Questions on a Minibinder for a DUF1439 Domain-Containing Protein

The target is a DUF1439 domain-containing protein from Burkholderiales.

Target sequence: MRFSPELTIDLSQEEIQAQLAPRFPAQKCLLQALCFELRDPQVRLDEGADRIGFSAQFVATLGKRRMPGVVTFTGKPRYVQDAGSFYLDDVQVSEFQMTGNAPDFDEVVRVRGPKVMEALLRNVPLYTLRGNSTHGQLAKLALRSVQVVDGRLRITFLNPLGWFG
Starting binder sequence: DEIKEEIKELLRRLKSVKSDKDLAKDLIPLVADMLEALNQVEEMEKNGGDEEEIRSKKEFLRELIPFLEDMVKVMES

Computed backbone of the complex, before any changes:
């Protein structure tokens, strides 16, 4: 009897939502003067989708200025094994609104904000496996890749029972 | 190096604006942080750091530049 060298698990939108929700709100400072906090992410996987989508609230902080907003975006997930982290590639922002800026700058924010947000979202992990337990270390080593297939998140693991004839 | 010169020019322009001084005061530390982040990326390059991390950080800094240029243009007008 032969086994595949790799094992896959497909996660639904609801299962992904359940894994992400406890990790938020989450804050990351990309520069000393510039921090972002994301909260209340809502995961979206339409039937047949090949990208994972999110809608979330955020607060951008520039020094003492707090600029709340909302963002909707999609991307292709990528697993980085060394860090045990999931990132998004090819981020595309479809909705973006930010308040708390001076009125003369609203047009700059509207025109440039989505592109800055896409670059920001590419630079932060959306999920990191907890790696300081025995199970966390084994998961980081066994997990090989992630992709979206037909509206579900497919995670591929090393299958130790597989062998070749 | 091209990114560094662009960031330095933004810093010079921000220090010269005569209007919106409260916003300029908040943006100056951001631009200074961008220079420091670029120095850190250059150090990662010298030490053989992760190429994807280096590329991603450079791209983030490069996307901030047109945003800040447009902000500064509003302040200068």
């Amino acid at each position: 009897m032969r086994f595949s060298p790799e094992l896959t698990i497909d996660l639904s939108q609801e299962e992904i939502q359940a894994q992400l929700a406890p990790r938020f709100p989450a804050q990351k400072c990309l520069l000393q003067a510039l921090c972002f906090e994301l909260r209340d992410p809502q995961v979206r996987l339409d039937e047949g989708a090949d990208r994972i989508g999110f809608s979330a609230q955020f607060v951008a902080t520039l020094g003492k200025r707090r600029m709340p907003g909302v963002v909707t975006f999609t991307g292709k997930p990528r697993y980085v094994q060394d860090a045990g982290s999931f990132y998004l590639d090819d981020v595309q922002v479809s909705e973006f609104q930010m308040t708390g800026n001076a009125p003369d700058f609203d047009e700059v924010v509207r025109v440039r904000g989505p592109k800055v947000m896409e670059a920001l979202l590419r630079n932060v992990p959306l999920y990191t496996l907890r790696g300081n337990s025995t199970h966390g270390q084994l998961a980081k080593l066994a997990l090989r890749s992630v992709q979206v297939v037909d509206g579900r998140l497919r995670i591929t693991f090393l299958n130790p029972l597989g062998w070749f004839g | 190096d091209e990114i560094k010169e662009e960031i330095k020019e933004l810093l010079r322009r921000l220090k010269s604006v005569k209007s919106d001084k409260d916003l300029a005061k908040d943006l100056i530390p951001l631009v200074a942080d961008m220079l420091e982040a670029l120095n850190q990326v250059e150090e990662m390059e010298k030490n053989g750091g992760d190429e994807e991390e280096i590329r991603s950080k450079k791209e983030f800094l490069r996307e901030l530049i047109p945003f800040l240029e447009d902000m500064v243009k509003v302040m200068e007008s």

Nothing here was measured in a laboratory: the structures are computed, and each effect is called from a structure prediction model's own rating of the interface.

1. The starting design is the first baseline. A candidate carries Asp33→Ala in helix 2 and Glu59→Asp in helix 3. Asp33 lies against target Leu31 and Gln32, and its side chain hydrogen-bonds to the backbone of target Gln32 and Ala33; Glu59 only grazes target Arg122. What do the two mutations do together? The modelled interaction gets stronger, and the candidate becomes the baseline. Ala33 keeps Leu31 but loses the hydrogen bonds, while Asp59 sits loosely near target Ala119 and Arg122. Perhaps a small nonpolar side chain suits Leu31 better than a charged one, though the mutations are not separated.

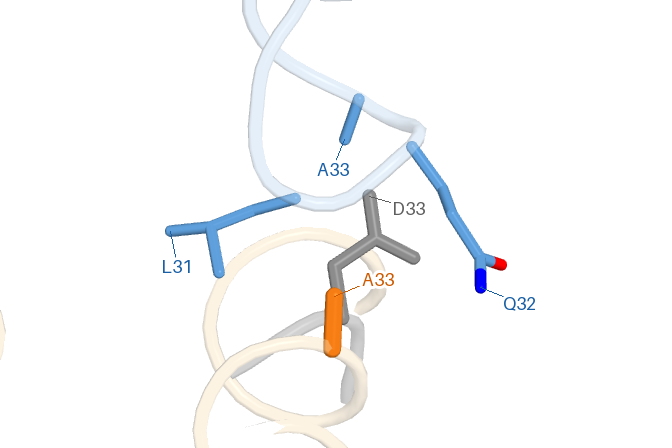
Asp33→Ala with target Leu31, Gln32 and Ala33; the old side chain is gray, the new one orange and the target blue. The close-ups each come from a single predicted structure, whose polar contacts are dashed; a bond that most other predictions lack is treated as absent in the text.

2. The next candidate has Asp20→Tyr in a loop, Asp22→Ser in helix 2 and Glu52→Trp in helix 3. Asp20 touches target Phe105, Asp22 comes near target Arg65, and Glu52 sits close to target Asp89, which has the same charge. How does the interface respond? It improves in the model, and all three mutations are carried forward. Tyr20 contacts target Asp104 and Phe105 and hydrogen-bonds to Asp104; Ser22 hydrogen-bonds to Arg65 through both backbone and side chain; Trp52 covers target Arg78 and Tyr87. Swapping a repelled acid for a broad aromatic ring may help, but the credit is shared.

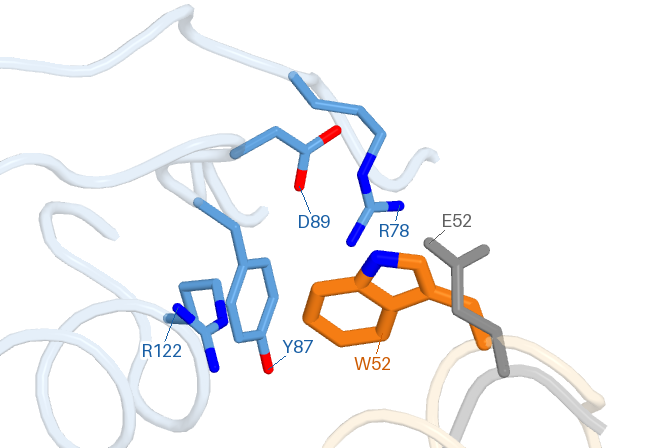
Glu52→Trp with target Arg78, Tyr87, Asp89 and Arg122.

3. Now Asp26→Asn in helix 2 joins Phe67→Glu in helix 3. Asp26 touches target Leu62 and forms a salt bridge with target Arg65; Phe67 lies against target Val108, Val109, Arg112 and Val116. Can the interface absorb both? The candidate is expected to be a far weaker binder, and the baseline stands. The model cannot place it reliably, so its new contacts cannot be read. One likely cost is a charged side chain where an aromatic one met several valines.

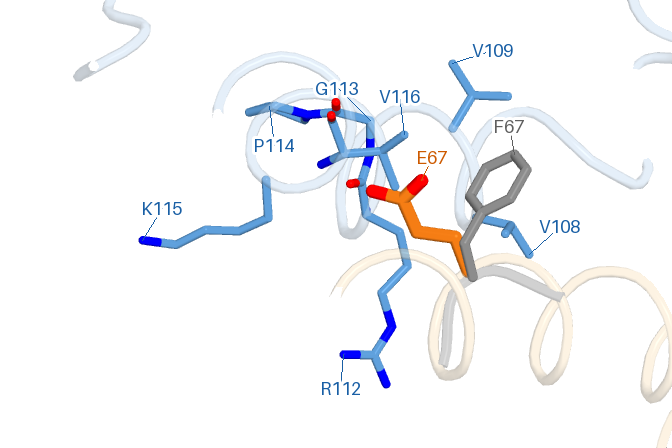
The Phe67→Glu variant laid onto the earlier design's pose, with target Val108, Val109, Arg112, Gly113, Pro114, Lys115 and Val116.

4. Three helix 3 mutations come next: Lys57→Leu, Phe67→Leu and Met71→Gln. Lys57 grazes target Asn123, Phe67 covers the valines and Arg112, and Met71 touches target Phe105 and Val108. Does the binder hold its place? No: it settles in a different pose, the modelled interface deteriorates badly, and the baseline is kept. Leu57 now meets target Leu30 and Leu31, Leu67 meets Asp104, and Gln71 only skims Phe105. Leu67 has less surface than Phe and no ring, which may loosen the original arrangement.

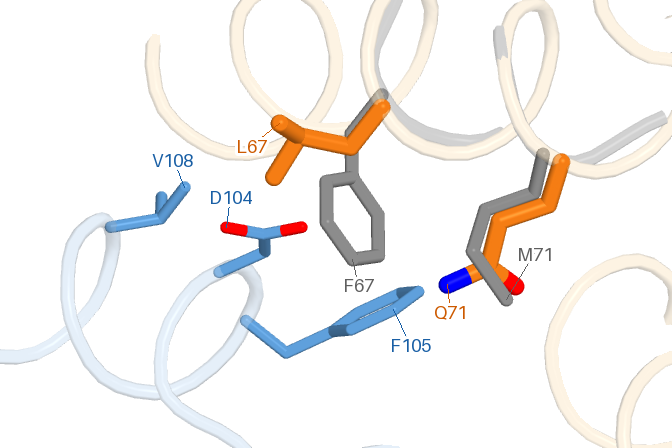
Phe67→Leu and Met71→Gln, with the old binder laid onto the new pose and target Asp104, Phe105 and Val108.

5. This candidate combines Ala37→Val in helix 2 with Phe60→Tyr and Asp70→Met in helix 3. Ala37 grazes target Leu31; Phe60 contacts target Leu30, Leu31, Ala119 and Leu120; Asp70 touches Val108 and pairs with Arg112 in a salt bridge. Which way does the balance tip? Neither way: predicted binding is about level, and the baseline remains. Val37 rests on Leu31, Tyr60 keeps Leu30 and gains Asn123, and Met70 reaches Val108, Val111 and Arg112 without the salt bridge. Gains and losses seem to offset each other.

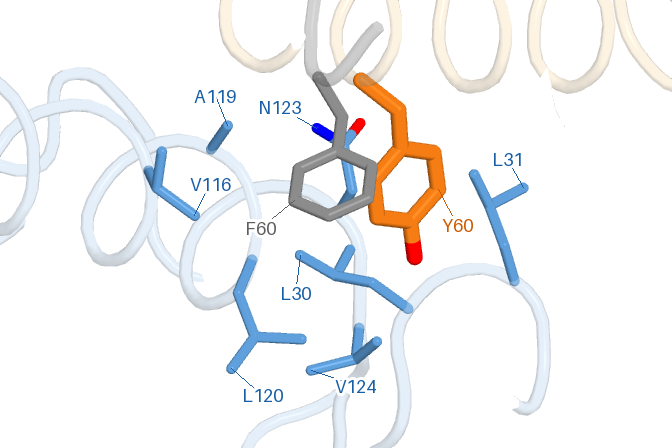
Phe60→Tyr with target Leu30, Leu31, Val116, Ala119, Leu120, Asn123 and Val124.

6. Leu23→Gln in helix 2 is tried with Phe60→Arg and Phe67→Trp in helix 3. Leu23 touches target Arg65 and Phe105; Phe60 and Phe67 hold the contacts already described. Will a larger ring at 67 sit well in this company? The modelled interaction gets much weaker, so nothing is carried forward. With no dependable pose, the new contacts are unknown. Turning two nonpolar side chains polar or charged is a plausible cause, and Trp67 cannot be judged alone.

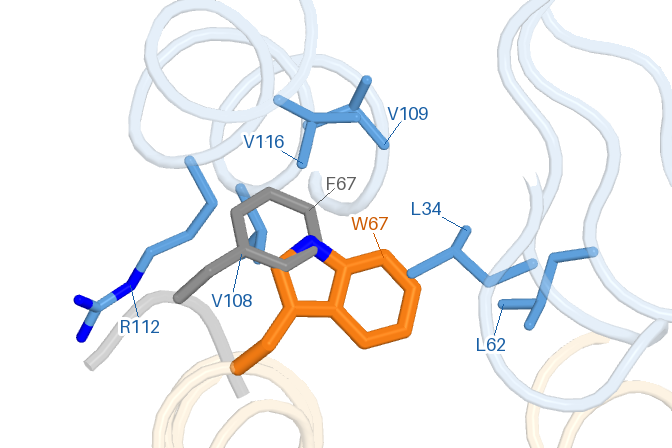
Phe67→Trp with target Leu34, Leu62, Val108, Val109, Arg112 and Val116.

7. Leu30→Met in helix 2 comes with Met75→Tyr in helix 3. Leu30 contacts target Leu31 and Ala33, and Met75 lies on target Phe105. Do longer or larger side chains gain ground? The candidate is expected to be a weaker binder, and the baseline stays. Met30 actually reaches more residues, Leu31, Ala33, Leu34 and Leu62, but Tyr75 merely brushes Arg65, Asp104 and Phe105, and Tyr20 loses its contacts with Asp104 and Phe105. The bulk of Tyr75 may crowd Tyr20.

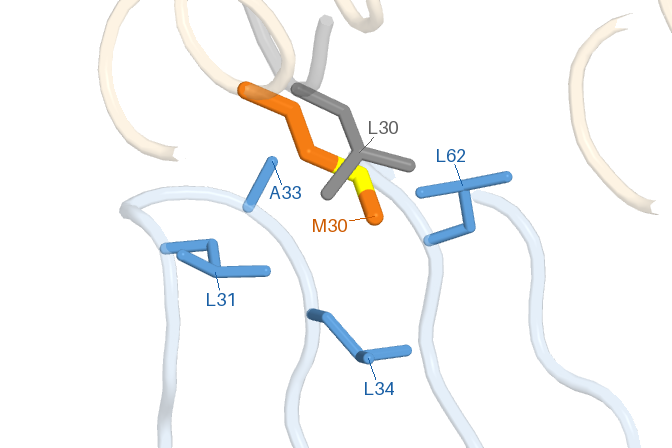
Leu30→Met with target Leu31, Ala33, Leu34 and Leu62.

8. Two helix 3 mutations follow, Trp52→Ile and Met75→Leu. Trp52 covers target Arg78 and Tyr87; Met75 touches Phe105. Is any nonpolar side chain enough at 52? The modelled interface deteriorates, and the baseline holds. Ile52 keeps no steady target contact, while Leu75 stays on Phe105. Backbone hydrogen bonds from Ser22 to Arg65 and from Ser56 to Asn123 also disappear. Ile is smaller than Trp and lacks its ring, which probably matters here.

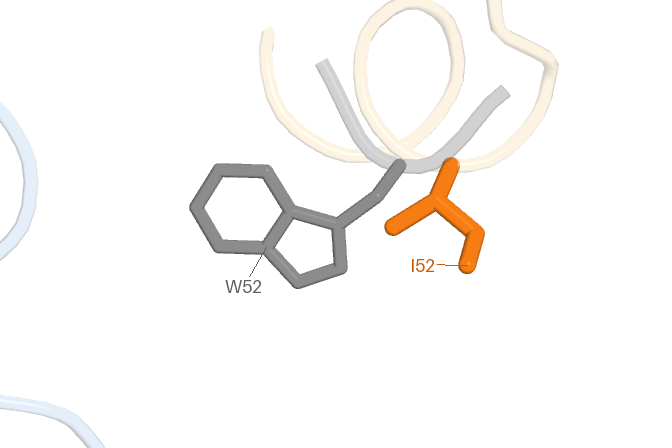
Trp52→Ile, with the old binder laid onto the new pose and no target residue close enough to be drawn.

9. Asp26→Val and Met34→Ile in helix 2 are paired with Ser56→Arg in helix 3. Asp26 holds its salt bridge with Arg65 and touches Leu62, Met34 rests on Leu31, and Ser56 hydrogen-bonds to Asn123 through backbone and side chain. What becomes of this network? Predicted binding drops sharply, and the baseline is unchanged. Val26 touches Leu62 and Gly63, Ile34 only grazes Leu30, and Arg56 meets Arg122 and Asn123, keeping the backbone hydrogen bond. Ser22 loses both hydrogen bonds to Arg65. Removing the acid that paired with Arg65 is one likely cause.

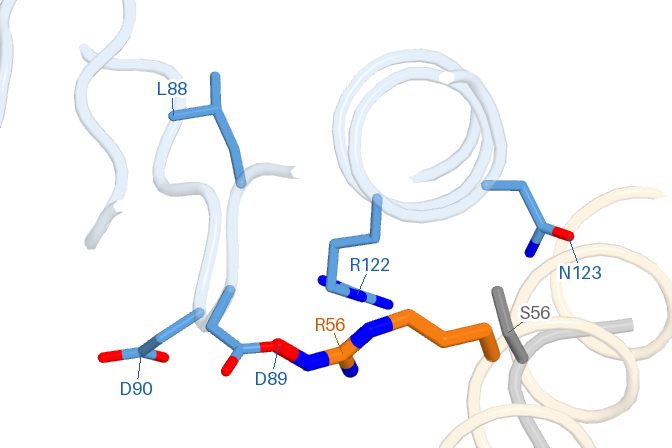
Ser56→Arg with target Leu88, Asp89, Asp90, Arg122 and Asn123.

10. Here Trp52→Glu is joined by Met75→Ile. The old residues touch Arg78 and Tyr87, and Phe105, respectively. Can an acid replace the ring at 52? The candidate is expected to be a much weaker binder, and the baseline survives. Neither new side chain keeps a steady target contact, and Ser56 loses its backbone hydrogen bond to Asn123. Glu52 gives up the aromatic surface and puts a negative charge back in the region of Asp89, a probable handicap.

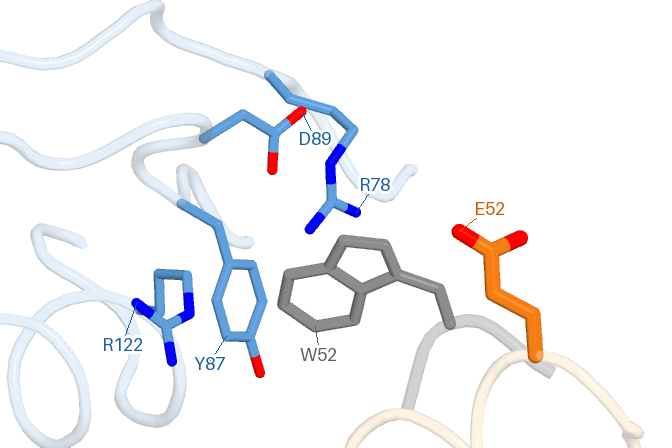
Trp52→Glu with target Arg78, Tyr87, Asp89 and Arg122.

11. Ala33→Met and Met34→Tyr in helix 2 accompany Leu61→Met in helix 3. Ala33 and Met34 both rest on target Leu31, which Leu61 grazes. Does more bulk around Leu31 pay? The modelled interaction gets weaker, and the baseline stays. Met33 touches Leu31 and Gln32, Tyr34 stays on Leu31, and Met61 has no steady contact. These contacts do not explain the loss.

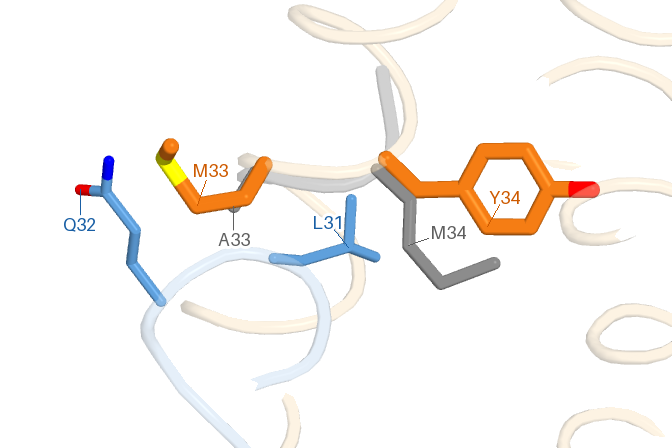
Ala33→Met and Met34→Tyr with target Leu31 and Gln32.

12. Leu23→Gln returns, now with Phe67→Met and Asp70→Ile. Leu23 touches Arg65 and Phe105, Phe67 covers the valines and Arg112, and Asp70 has its salt bridge with Arg112. Is a flexible nonpolar side chain at 67 a fair substitute? In this combination the modelled interface deteriorates, and the baseline remains. Gln23 meets Ala102 and Phe105, Met67 retains only Val109 and Arg112, and Ile70 keeps Val108 without the salt bridge. The reduced contact at 67 may contribute.

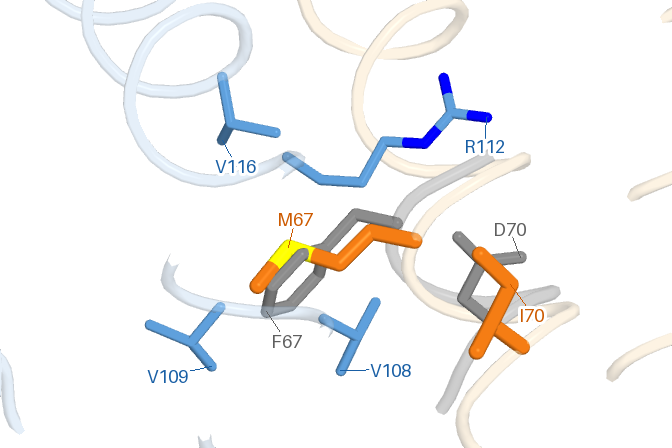
Phe67→Met and Asp70→Ile with target Val108, Val109, Arg112 and Val116.

13. Glu36→Ile and Gln40→Glu in helix 2 are combined with Glu63→Ala in helix 3. Residues 36 and 40 have no steady target contact, while Glu63 touches target Lys115, Val116 and Ala119. Can trimming a contacting side chain be afforded? The candidate is expected to be a stronger binder and becomes the baseline. Ile36 and Glu40 still touch nothing steadily, Ala63 keeps only Val116, and Phe67 gains Gly113. The smaller Ala63 may give Phe67 more room, but the contacts do not settle which mutation helps.

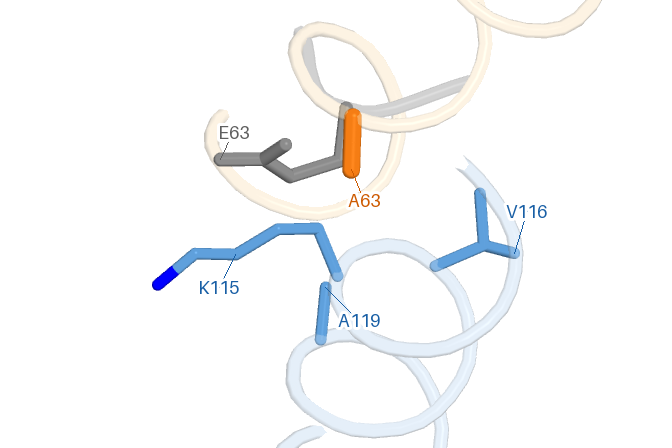
Glu63→Ala with target Lys115, Val116 and Ala119.

14. Ile7→Met in helix 1 is tried with Ile54→Val and Pro66→Asp in helix 3. Only Pro66 has a steady target contact, with Arg112. Does the new acid shift the balance? Predicted binding is practically unchanged, and the baseline is kept. Asp66 still touches Arg112, though Phe60 loses Leu31. Its charge, opposite to that of Arg112, may explain why Asp is tolerated.

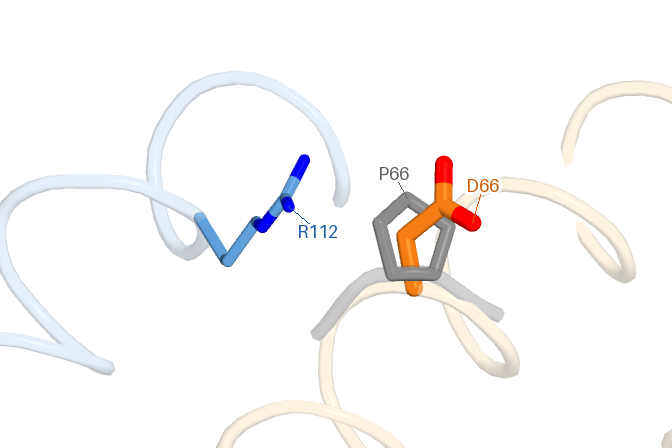
Pro66→Asp with target Arg112.

15. Asp50→Thr in a loop joins Phe67→Arg and Val74→Ile in helix 3. Asp50 grazes Arg78, Phe67 touches Val108, Val109, Arg112, Gly113 and Val116, and Val74 contacts Asp104 and Phe105. Would a positive charge at 67 be accepted? The modelled interaction gets far weaker, and the baseline stands. No trustworthy pose emerges, so the new contacts stay unknown. Arg67 would bring a positive charge close to Arg112, a likely source of repulsion.

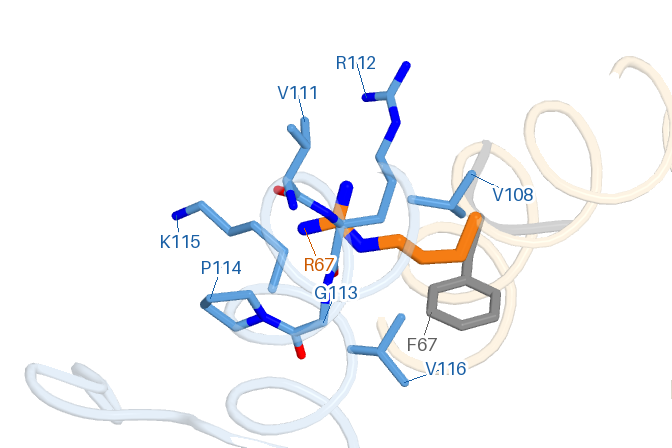
The Phe67→Arg variant laid onto the earlier design's pose, with target Val108, Val111, Arg112, Gly113, Pro114, Lys115 and Val116.

The overall best is the candidate from question 13, predicted to bind far more strongly than the starting design.

Final binder sequence: DEIKEEIKELLRRLKSVKSYKSLAKDLIPLVAAMLIALNEVEEMEKNGGDEWEIRSKKDFLRALIPFLEDMVKVMES

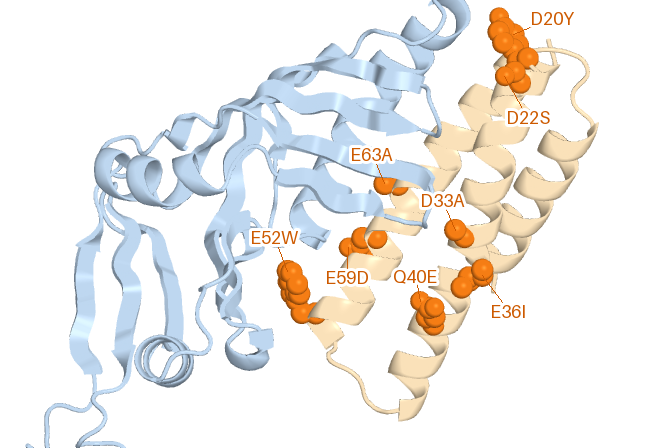
The whole final complex, with the target pale blue, the binder pale orange and the side chains that differ from the start as orange spheres.

What does this target want from a binder? The predictions favor Phe67 against Val108, Val109, Arg112 and Val116: Glu, Leu, Trp, Met and Arg all fared worse there, though always alongside other mutations. They favor an aromatic Trp52 by Arg78 and Tyr87, not Ile or Glu. At 60 an aromatic ring seems right, since Tyr held level and Arg came with a large loss. Near Arg65 they favor Asp26, with Leu23 beside it, and near Asp104 and Phe105, Tyr20 and Met75. Close to Leu31, a small Ala33 looks better than Asp or Met. Asp70 pairs with Arg112, yet Met70 was tolerated in one combination. Avoid charge at 67, an acid at 52 and the loss of the acid at 26, remembering that no mutation was tested alone.